# Mutating an antibody Fv against a nuclear transport factor 2 family protein

The target is a nuclear transport factor 2 family protein from Alphaproteobacteria: MPDNTVAENVRAAVQFYLDALYFGDVEGFRAVFHPRAQLYSATDGKLVNLNVNAYLDLVANRPSPQEKGDERQDEILALSVASPTTAHARVRDVYLPKRFIDDLTFVLVDGKWQIVSKVWHFDL

The starting Fv, numbered sequentially along each chain: VH: QVQLVQSGAEVKKPGSSVKVSCKASGGTFSDRNMSWVRQAPGQGLEWMGRILLIDGRTNYAQKFQGRVTITADKSTSTAYMELSSLRSEDTAVYYCARREDKSEYGGNTFVYWGQGTLVTVSS VL: DIQMTQSPSSVSASVGDRVTITCRASQGILDYLAWYQQTPGKAPKLLIYAGSYLESGVPSRFSGSGSGTDFTLTISSLQPEDFATYYCQQLIIAPYTFGPGTKVDIK

Computed backbone of the complex, before any changes:
Amino acid sequence: MPDNTVAENVRAAVQFYLDALYFGDVEGFRAVFHPRAQLYSATDGKLVNLNVNAYLDLVANRPSPQEKGDERQDEILALSVASPTTAHARVRDVYLPKRFIDDLTFVLVDGKWQIVSKVWHFDL
Amino acid sequence: QVQLVQSGAEVKKPGSSVKVSCKASGGTFSDRNMSWVRQAPGQGLEWMGRILLIDGRTNYAQKFQGRVTITADKSTSTAYMELSSLRSEDTAVYYCARREDKSEYGGNTFVYWGQGTLVTVSS
Amino acid sequence: DIQMTQSPSSVSASVGDRVTITCRASQGILDYLAWYQQTPGKAPKLLIYAGSYLESGVPSRFSGSGSGTDFTLTISSLQPEDFATYYCQQLIIAPYTFGPGTKVDIK
């Protein structure tokens, strides 16, 4: 078996998240987020806090980047597996004209890497 | 260009139920959701809940949880709101409203509103 | 739930006056804020979406500003048809709550 299987599994989970973003895949997000995950931003200096259901509602109520015809511009900027059950990824993604940096914290629960925290900032 | 036409006014007794319909017609636009908003006489607007038309999932304001059921029939472009265990405080005008995508970054809002349905709950 | 407040609850004004209405959210909502006008007996009419964008067909005397938690609707020169009640609404987290409304009455 490959020596770096854990990092490959985390990278696969991050890529799955990025795919869900681009296609607006609500069920994909439900699968990759832990149900108790929390999402935060203070892009304009005021704290925004969403739970997963609130985030899924936003995704469901808007056209996906693919439906809008946005060119796909996502990228994994950093990936770290800090322990057997914890990992972090920093990604770039877009919902044009907004350009996002997302910090994702993963845990391993029941053999599955799931996001428990997303912290984001966007620029126009 | 999109028109939301609601069913007519109703007079109901306490403890009963009401089901209001909202038919969409004209134009093409996103069919992503339908929301229901009510307004008691002399009062403000109160969001009750919505249905996502793609898969039928609902979300209700806590105040109405257990008493409201929102459904839709895509083949007839009609949404329904049923409110049970009616009481006099439920006397209000009930509006359906549809979100429209106004912005590529998720700035959609309620552009299309039905004409309103007065529901009067009295003995 | 996100609580929305508005100030003032009512204002008496004359044609030609500048009217300013504020809306505050109990937590950050980015720019997920809409403003509506409602005249008696009619459904609400969208004026401003995404905090600051003017809906098509709405006169340019209406403007919106703000982001985060504090938002403002301004009518630069009040006209007779502007005597109505104005509501803000947050659109980030269900329930998509409205402010309590601001009634603009003729002085």
């Amino acid at each position: 078996m490959p020596d770096n299987t854990v990092a490959e599994n985390v990278r696969a989970a991050v890529q799955f998240y990025l795919d869900a973003l681009y296609f607006g895949d609500v069920e994909g997000f439900r699968a990759v987020f832990h149900p108790r995950a929390q999402l935060y931003s203070a892009t304009d200096g005021k704290l925004v806090n969403l739970n997963v259901n609130a985030y899924l509602d936003l995704v469901a109520n808007r056209p996906s980047p693919q439906e809008k015809g946005d060119e796909r511009q996502d990228e994994i900027l950093a990936l770290s597996v800090a322990s057997p059950t914890t990992a972090h990824a920093r990604v770039r993604d877009v919902y044009l004209p907004k350009r996002f940096i997302d910090d994702l914290t993963f845990v391993l629960v029941d053999g599955k890497w799931q996001i428990v925290s997303k912290v984001w900032h966007f620029d126009l | 260009q999109v028109q939301l036409v609601q069913s007519g006014a109703e007079v109901k007794k306490p403890g009963s139920s009401v089901k209001v319909s909202c038919k969409a017609s004209g134009g093409t636009f996103s069919d992503r959701n339908m929301s229901w908003v009510r307004q008691a006489p002399g009062q403000g607007l109160e969001w009750m809940g919505r249905i996502l038309l793609i898969d039928g999932r609902t979300n209700y304001a806590q105040k109405f949880q257990g008493r409201v059921t929102i459904t839709a029939d895509k083949s007839t472009s009609t949404a329904y709101m049923e409110l049970s265990s009616l009481r006099s405080e439920d006397t209000a005008v009930y509006y359906c409203a549809r979100r429209e995508d106004k912005s590529e970054y998720g700035g959609n809002t309620f552009v299309y509103w039905g004409q309103g349905t007065l529901v009067t709950v009295s003995s | 739930d996100i609580q929305m407040t508005q100030s003032p609850s009512s204002v008496s004004a004359s044609v030609g006056d500048r009217v300013t209405i504020t809306c505050r959210a109990s937590q950050g909502i980015l720019d997920y804020l809409a403003w509506y006008q409602q005249t008696p007996g009619k459904a609400p009419k969208l004026l401003i979406y995404a905090g600051s964008y003017l809906e098509s067909g709405v006169p340019s005397r209406f403007s919106g500003s703000g982001s985060g938690t504090d938002f403002t609707l301004t009518i630069s020169s009040l006209q007779p048809e502007d005597f109505a009640t104005y509501y803000c609404q947050q659109l980030i987290i269900a329930p998509y709550t409205f402010g309590p409304g601001t009634k603009v009455d003729i002085k």

All structures and binding outcomes here are computational predictions, and none has been measured.

## Heavy-chain Ile54Lys and Gly106Ser

Heavy-chain Ile54, in CDR-H2, has no stable target contact, while Gly106, in CDR-H3, grazes target Arg62 and Tyr95. The variant is predicted to improve binding and becomes the parent sequence, the basis for further mutations.

Lys54 makes no lasting contact either, Ser106 only brushes target Lys98, and heavy-chain Glu104 loses a backbone hydrogen bond to target Lys68. These contacts do not explain the gain.

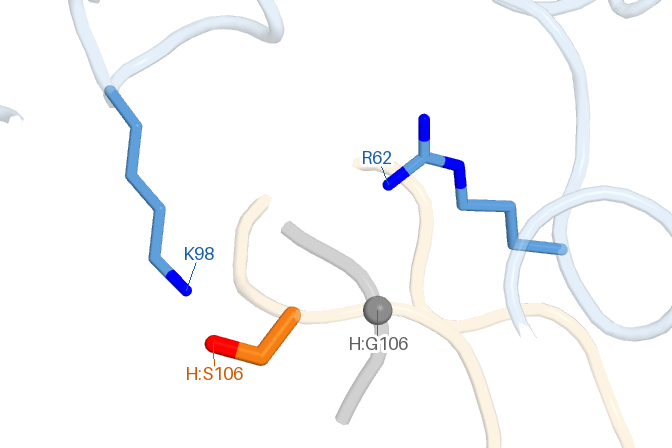
Heavy-chain Gly106Ser, with the old residue in gray, the new one in orange, and target Arg62 and Lys98 in blue. Here and below, any dashes link polar atoms that lie close in one sampled model; some don't hold up in repeat predictions, and the text doesn't count them.

## Heavy-chain Asn33His and Glu104Val

Heavy-chain Asn33, in CDR-H1, hydrogen-bonds to target Asn61, and Glu104, in CDR-H3, skims target Lys68, Leu96 and Pro97. Predicted binding is essentially unchanged, so the parent sequence stays.

His33 keeps the hydrogen bond and packs against Asn61, suggesting that one polar side chain can substitute for another here. Val104 only grazes target Tyr95.

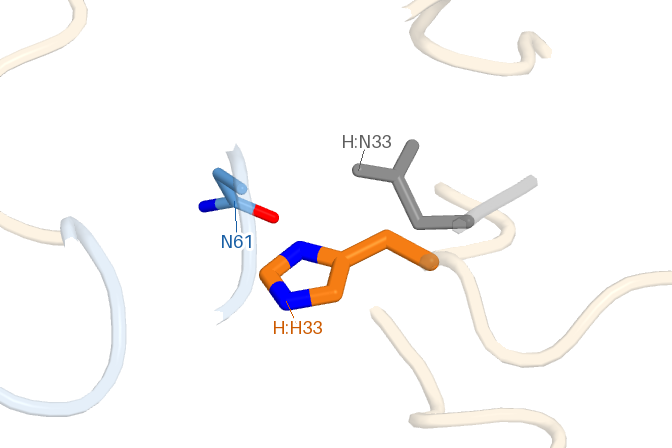
Heavy-chain Asn33His beside target Asn61.

## Heavy-chain Asn33Lys, Glu100Asn and Asp101Pro

Heavy-chain Asn33 bonds to target Asn61. In CDR-H3, Glu100 has no stable partner and Asp101 rests against target Pro63. Together the mutations are predicted to impair binding and are dropped.

Lys33 touches Asn61 without a hydrogen bond, and neither Asn100 nor Pro101 engages the target. Proline restricts the backbone and may distort CDR-H3, though its effect is not isolated.

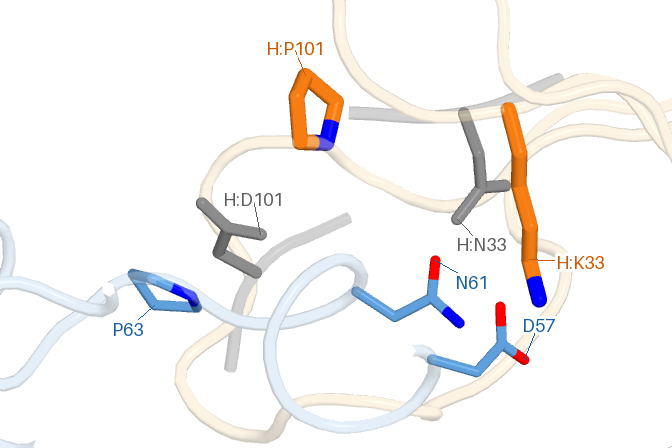
Heavy-chain Asn33Lys and Asp101Pro with target Asp57, Asn61 and Pro63.

## Light-chain Gly28Asn, Leu30Phe and Tyr32Trp

In CDR-L1, light-chain Gly28 forms a backbone-to-backbone hydrogen bond with target Leu47, Leu30 lies against target Val48 and Phe122, and Tyr32 meets target Leu58. This variant is predicted to impair binding severely and is discarded.

The Fv can no longer be placed reliably, so its new contacts are unknown. Enlarging three residues in a closely fitted loop may overcrowd it.

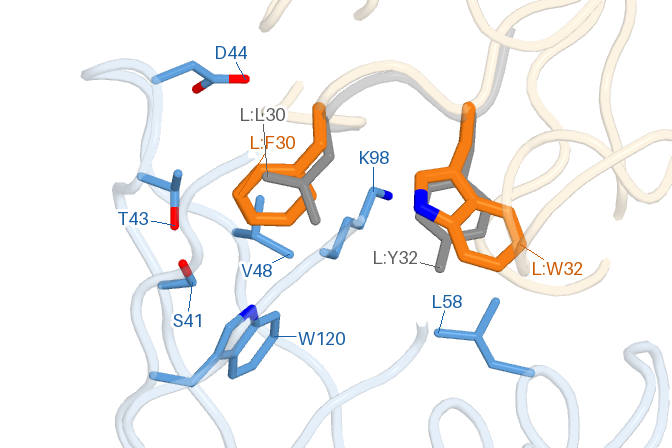
Light-chain Leu30Phe and Tyr32Trp overlaid on the parent pose, near target Val48, Leu58 and Trp120.

## Heavy-chain Leu52Glu and Asn108Thr, light-chain Gly28Met

Heavy-chain Leu52, in CDR-H2, contacts target Ala60, and Asn108, in CDR-H3, hydrogen-bonds to the backbone of target Asn61. Light-chain Gly28 pairs with target Leu47. The combination is predicted to impair binding greatly, and the parent sequence is retained.

No dependable binding geometry emerges. Both variants replacing Gly28 behave this way, hinting that its backbone pairing needs glycine's small size or flexibility, although each carries other mutations.

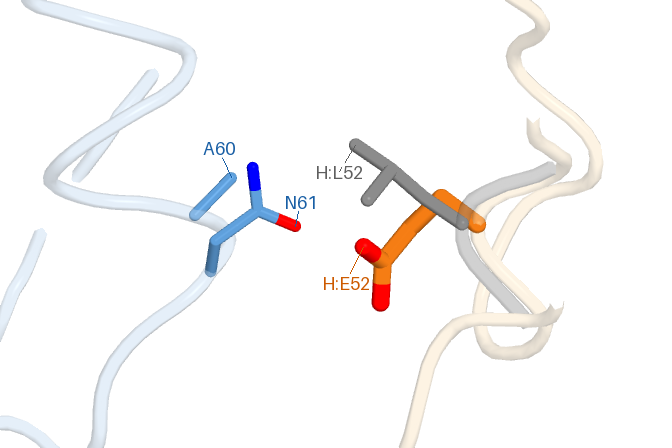
Heavy-chain Leu52Glu overlaid on the parent pose, with target Ala60 and Asn61.

## Heavy-chain Asn108Tyr, light-chain Leu30Met

Heavy-chain Asn108 bonds to the target backbone at Asn61, and light-chain Leu30 covers target Val48 and Phe122. Replacing them leaves predicted binding about level, and neither mutation is kept.

Tyr108 gives up the hydrogen bond and brushes target Lys98, while Met30 packs against target Val48 and Trp120. The bond seems dispensable in this combination, and methionine plausibly preserves leucine's hydrophobic role.

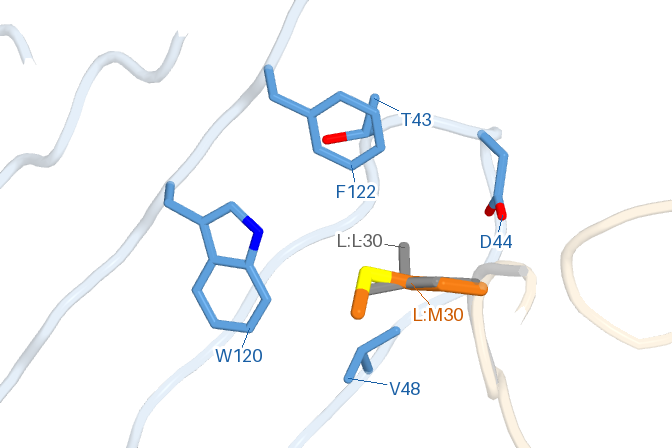
Light-chain Leu30Met near target Val48, Trp120 and Phe122.

## Heavy-chain Asn59Tyr, light-chain Ile29Trp

Heavy-chain Asn59, in CDR-H2, lightly contacts target Asp57, as light-chain Ile29, in CDR-L1, does target Val48. The pair is predicted to impair binding sharply and is set aside.

The modelled complex is too uncertain to reveal contacts. Position 29 commonly points inward to support CDR-L1, so tryptophan might deform the loop, but Tyr59 could also contribute.

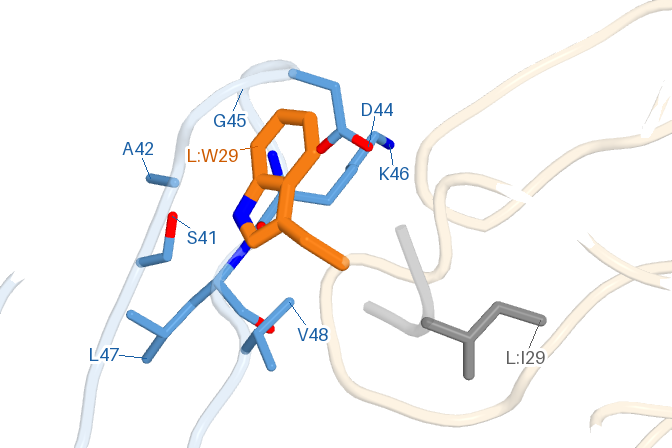
Light-chain Ile29Trp overlaid on the parent pose, near target Asp44, Lys46, Leu47 and Val48.

## Heavy-chain Ser106Tyr and Gly107Leu

In CDR-H3, heavy-chain Ser106 and Gly107 sit at the fringe of target Lys98 and Arg62, respectively. Mutating both is predicted to impair binding, so the parent sequence stands.

Tyr106 packs against target Tyr95 and Lys98 and hydrogen-bonds to the latter. However, Leu107 finds no partner, and heavy-chain Ser103 loses its backbone hydrogen bond to target Lys68. Losing glycine's flexibility may cost more than the tyrosine adds.

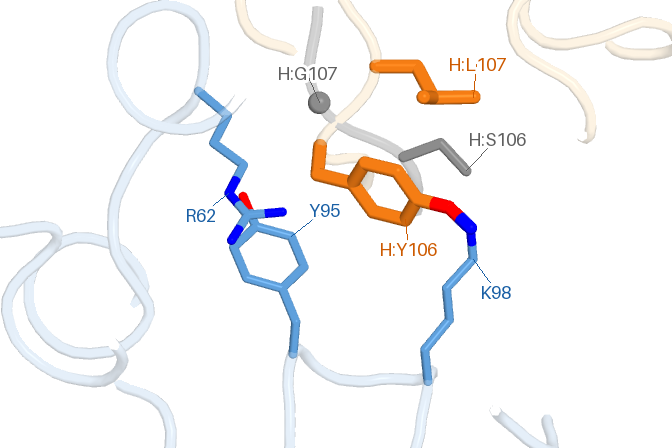
Heavy-chain Ser106Tyr and Gly107Leu with target Arg62, Tyr95 and Lys98.

## Heavy-chain Arg57Lys, light-chain Tyr96Trp

Heavy-chain Arg57, in CDR-H2, forms a salt bridge with target Glu27 but lies near the similarly charged target Arg30. Light-chain Tyr96, in CDR-L3, hydrogen-bonds to target Asn61. Little change in binding is predicted, and the variant is not adopted.

Lys57 retains both the attraction and the repulsion, while Trp96 trades the hydrogen bond for packing against Asn61. Conserving charge and aromatic character probably explains the similar result.

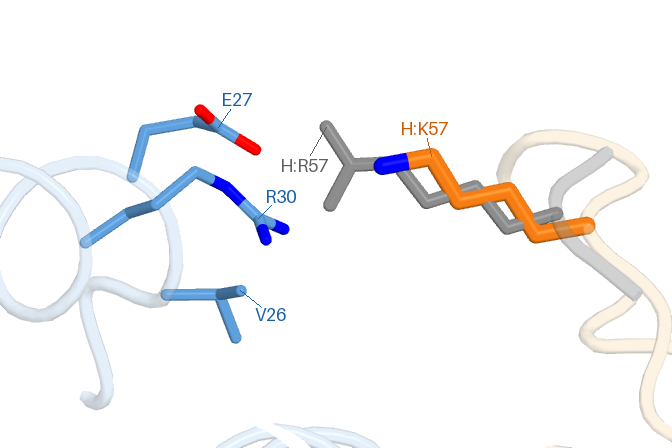
Heavy-chain Arg57Lys with target Val26, Glu27 and Arg30.

## Heavy-chain Asn33Lys, light-chain Tyr53Arg and Ala94Leu

Heavy-chain Asn33 bonds to target Asn61. Light-chain Tyr53, in CDR-L2, lacks a stable contact, and Ala94, in CDR-L3, grazes target Asp57. This set is predicted to improve binding, and all three mutations enter the parent sequence.

Lys33 keeps the hydrogen bond and adds a salt bridge to Asp57, while Arg53 and Leu94 make no lasting contact. The Fv shifts, bringing heavy-chain Lys102 against target Asn61, Arg62 and Pro63 and breaking salt bridges to target Glu27 and Glu67. The new charge pair may help, but context matters: the earlier Asn33Lys variant did not form it.

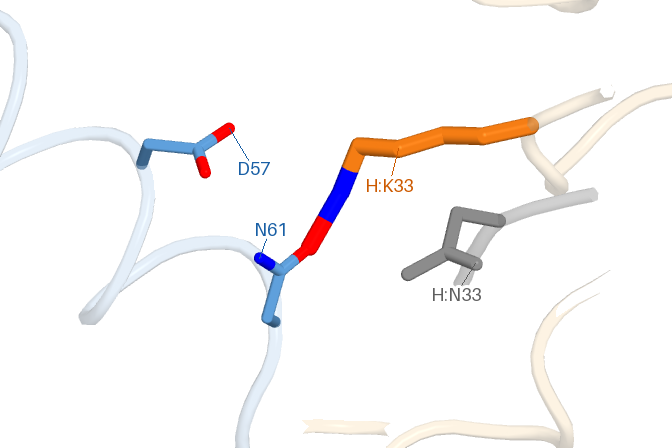
Heavy-chain Asn33Lys with target Asp57 and Asn61.

## Heavy-chain Asp101Pro, light-chain Leu91Val and Tyr96Phe

Heavy-chain Asp101 now has no stable target contact. In CDR-L3, light-chain Leu91 skims target Leu58, and Tyr96 hydrogen-bonds to target Asp57. The variant is predicted to impair binding strongly and is dropped.

Pro101 and Val91 do not engage the target, and Phe96 lacks the hydroxyl needed for the bond. Heavy-chain Glu104 also loses a salt bridge to target Lys68, consistent with a disturbed CDR-H3.

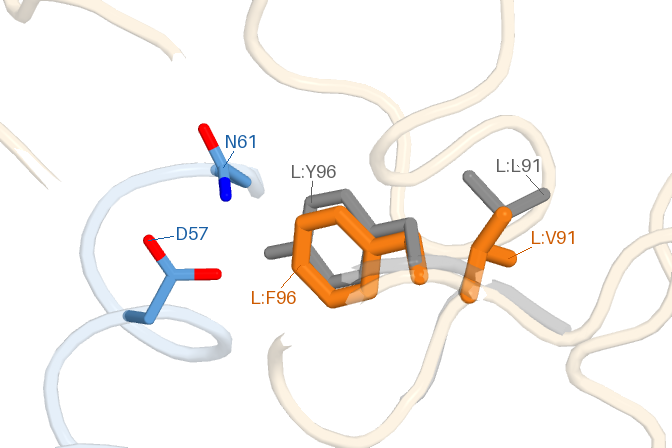
Light-chain Tyr96Phe and Leu91Val with target Asp57 and Asn61.

## Heavy-chain Lys33Asn and Glu104Asp, light-chain Leu30Ile

Heavy-chain Lys33 engages target Asp57 and Asn61, while Glu104 lies against target Pro63 and Tyr95 and pairs with target Lys68. Light-chain Leu30 contacts target Val48. These changes are predicted to impair binding markedly, and none is kept.

Asn33 holds only the Asn61 bond, Asp104 disengages, and heavy-chain Lys102 loses its packing. Ile30 reaches target Val48 and Phe122. The likeliest cost is the two lost salt bridges; aspartate keeps glutamate's charge but may be too short.

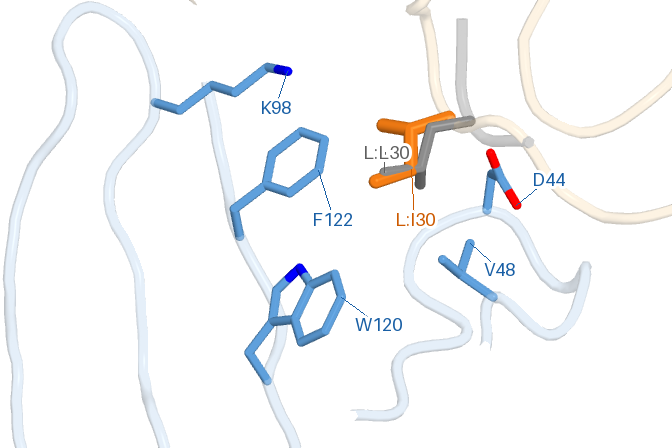
Light-chain Leu30Ile near target Val48, Trp120 and Phe122.

## Heavy-chain Asp101Pro, light-chain Leu91Val

Heavy-chain Asp101 lacks a steady partner, and light-chain Leu91 just reaches target Leu58. This pair is predicted to impair binding severely, leaving the parent sequence in place.

Their own contacts hardly change, but heavy-chain Ser103 loses its backbone pairing with target Asn61. A large drop therefore does not require light-chain Tyr96Phe. Every variant containing Pro101 fares worse, which suggests altered loop shape, though Val91 may share responsibility.

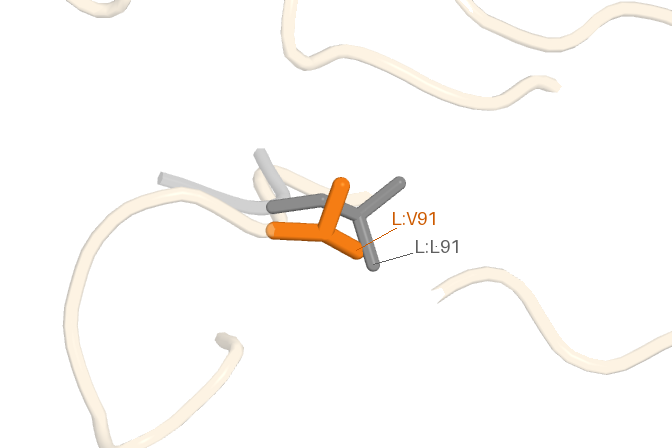
Light-chain Leu91Val, with no target residue close enough to draw.

## Heavy-chain Leu52Asp and Arg57Gln, light-chain Leu30Phe

Heavy-chain Leu52 no longer contacts the target steadily, and Arg57 remains near target Arg30 without its former salt bridge. Light-chain Leu30 touches target Val48. The variant is predicted to improve binding and becomes the parent sequence.

Phe30 spreads across target Ser41, Val48, Trp120 and Phe122, while Asp52 and Gln57 make no stable contact. Broader aromatic packing and relief of charge repulsion may both contribute. The earlier loss with Phe30 thus probably reflects its accompanying mutations or the earlier pose.

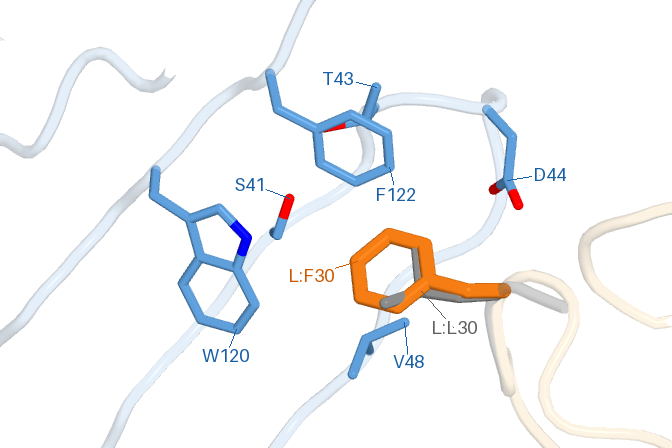
Light-chain Leu30Phe near target Ser41, Val48, Trp120 and Phe122.

## What this target wants from a binder

The last variant is the best overall and is predicted to improve binding greatly over the start. It carries heavy-chain Asn33Lys, Leu52Asp, Ile54Lys, Arg57Gln and Gly106Ser, with light-chain Leu30Phe, Tyr53Arg and Ala94Leu.

Its sequence is: VH: QVQLVQSGAEVKKPGSSVKVSCKASGGTFSDRKMSWVRQAPGQGLEWMGRIDLKDGQTNYAQKFQGRVTITADKSTSTAYMELSSLRSEDTAVYYCARREDKSEYSGNTFVYWGQGTLVTVSS VL: DIQMTQSPSSVSASVGDRVTITCRASQGIFDYLAWYQQTPGKAPKLLIYAGSRLESGVPSRFSGSGSGTDFTLTISSLQPEDFATYYCQQLIILPYTFGPGTKVDIK

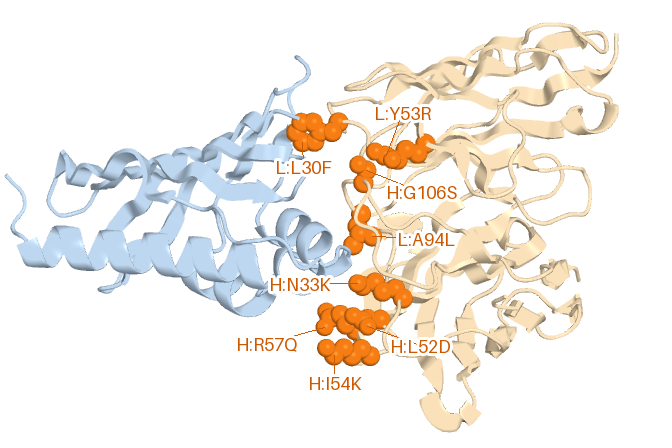
The final complex, with the target in pale blue, the binder in pale orange, and side chains that differ from the start as orange spheres.

On the light chain, the predictions favor hydrophobic coverage: Phe30 on the patch around target Val48, Trp120 and Phe122, and Tyr32, Ile92 and Ile93 over target Leu50 and Leu58. They also favor keeping Gly28 paired with the backbone of target Leu47.

Around target Asp57 and Asn61, they favor charged and polar partners. Heavy-chain Arg50 and light-chain Tyr96 engage Asp57, while heavy-chain Lys33 and the Ser103 backbone hydrogen-bond to Asn61; the Lys33 salt bridge is absent from the final model. The long side chains of heavy-chain Lys102 and Glu104 lie against target Pro63 and complement the charges of target Glu67 and Lys68.

Because mutations come in groups, the cautions are inferences. The predictions disfavor proline at heavy-chain 101, added bulk at light-chain 28 and 29 or heavy-chain 107, shortening heavy-chain Glu104 once it forms its salt bridge, and an unpaired positive charge near target Arg30.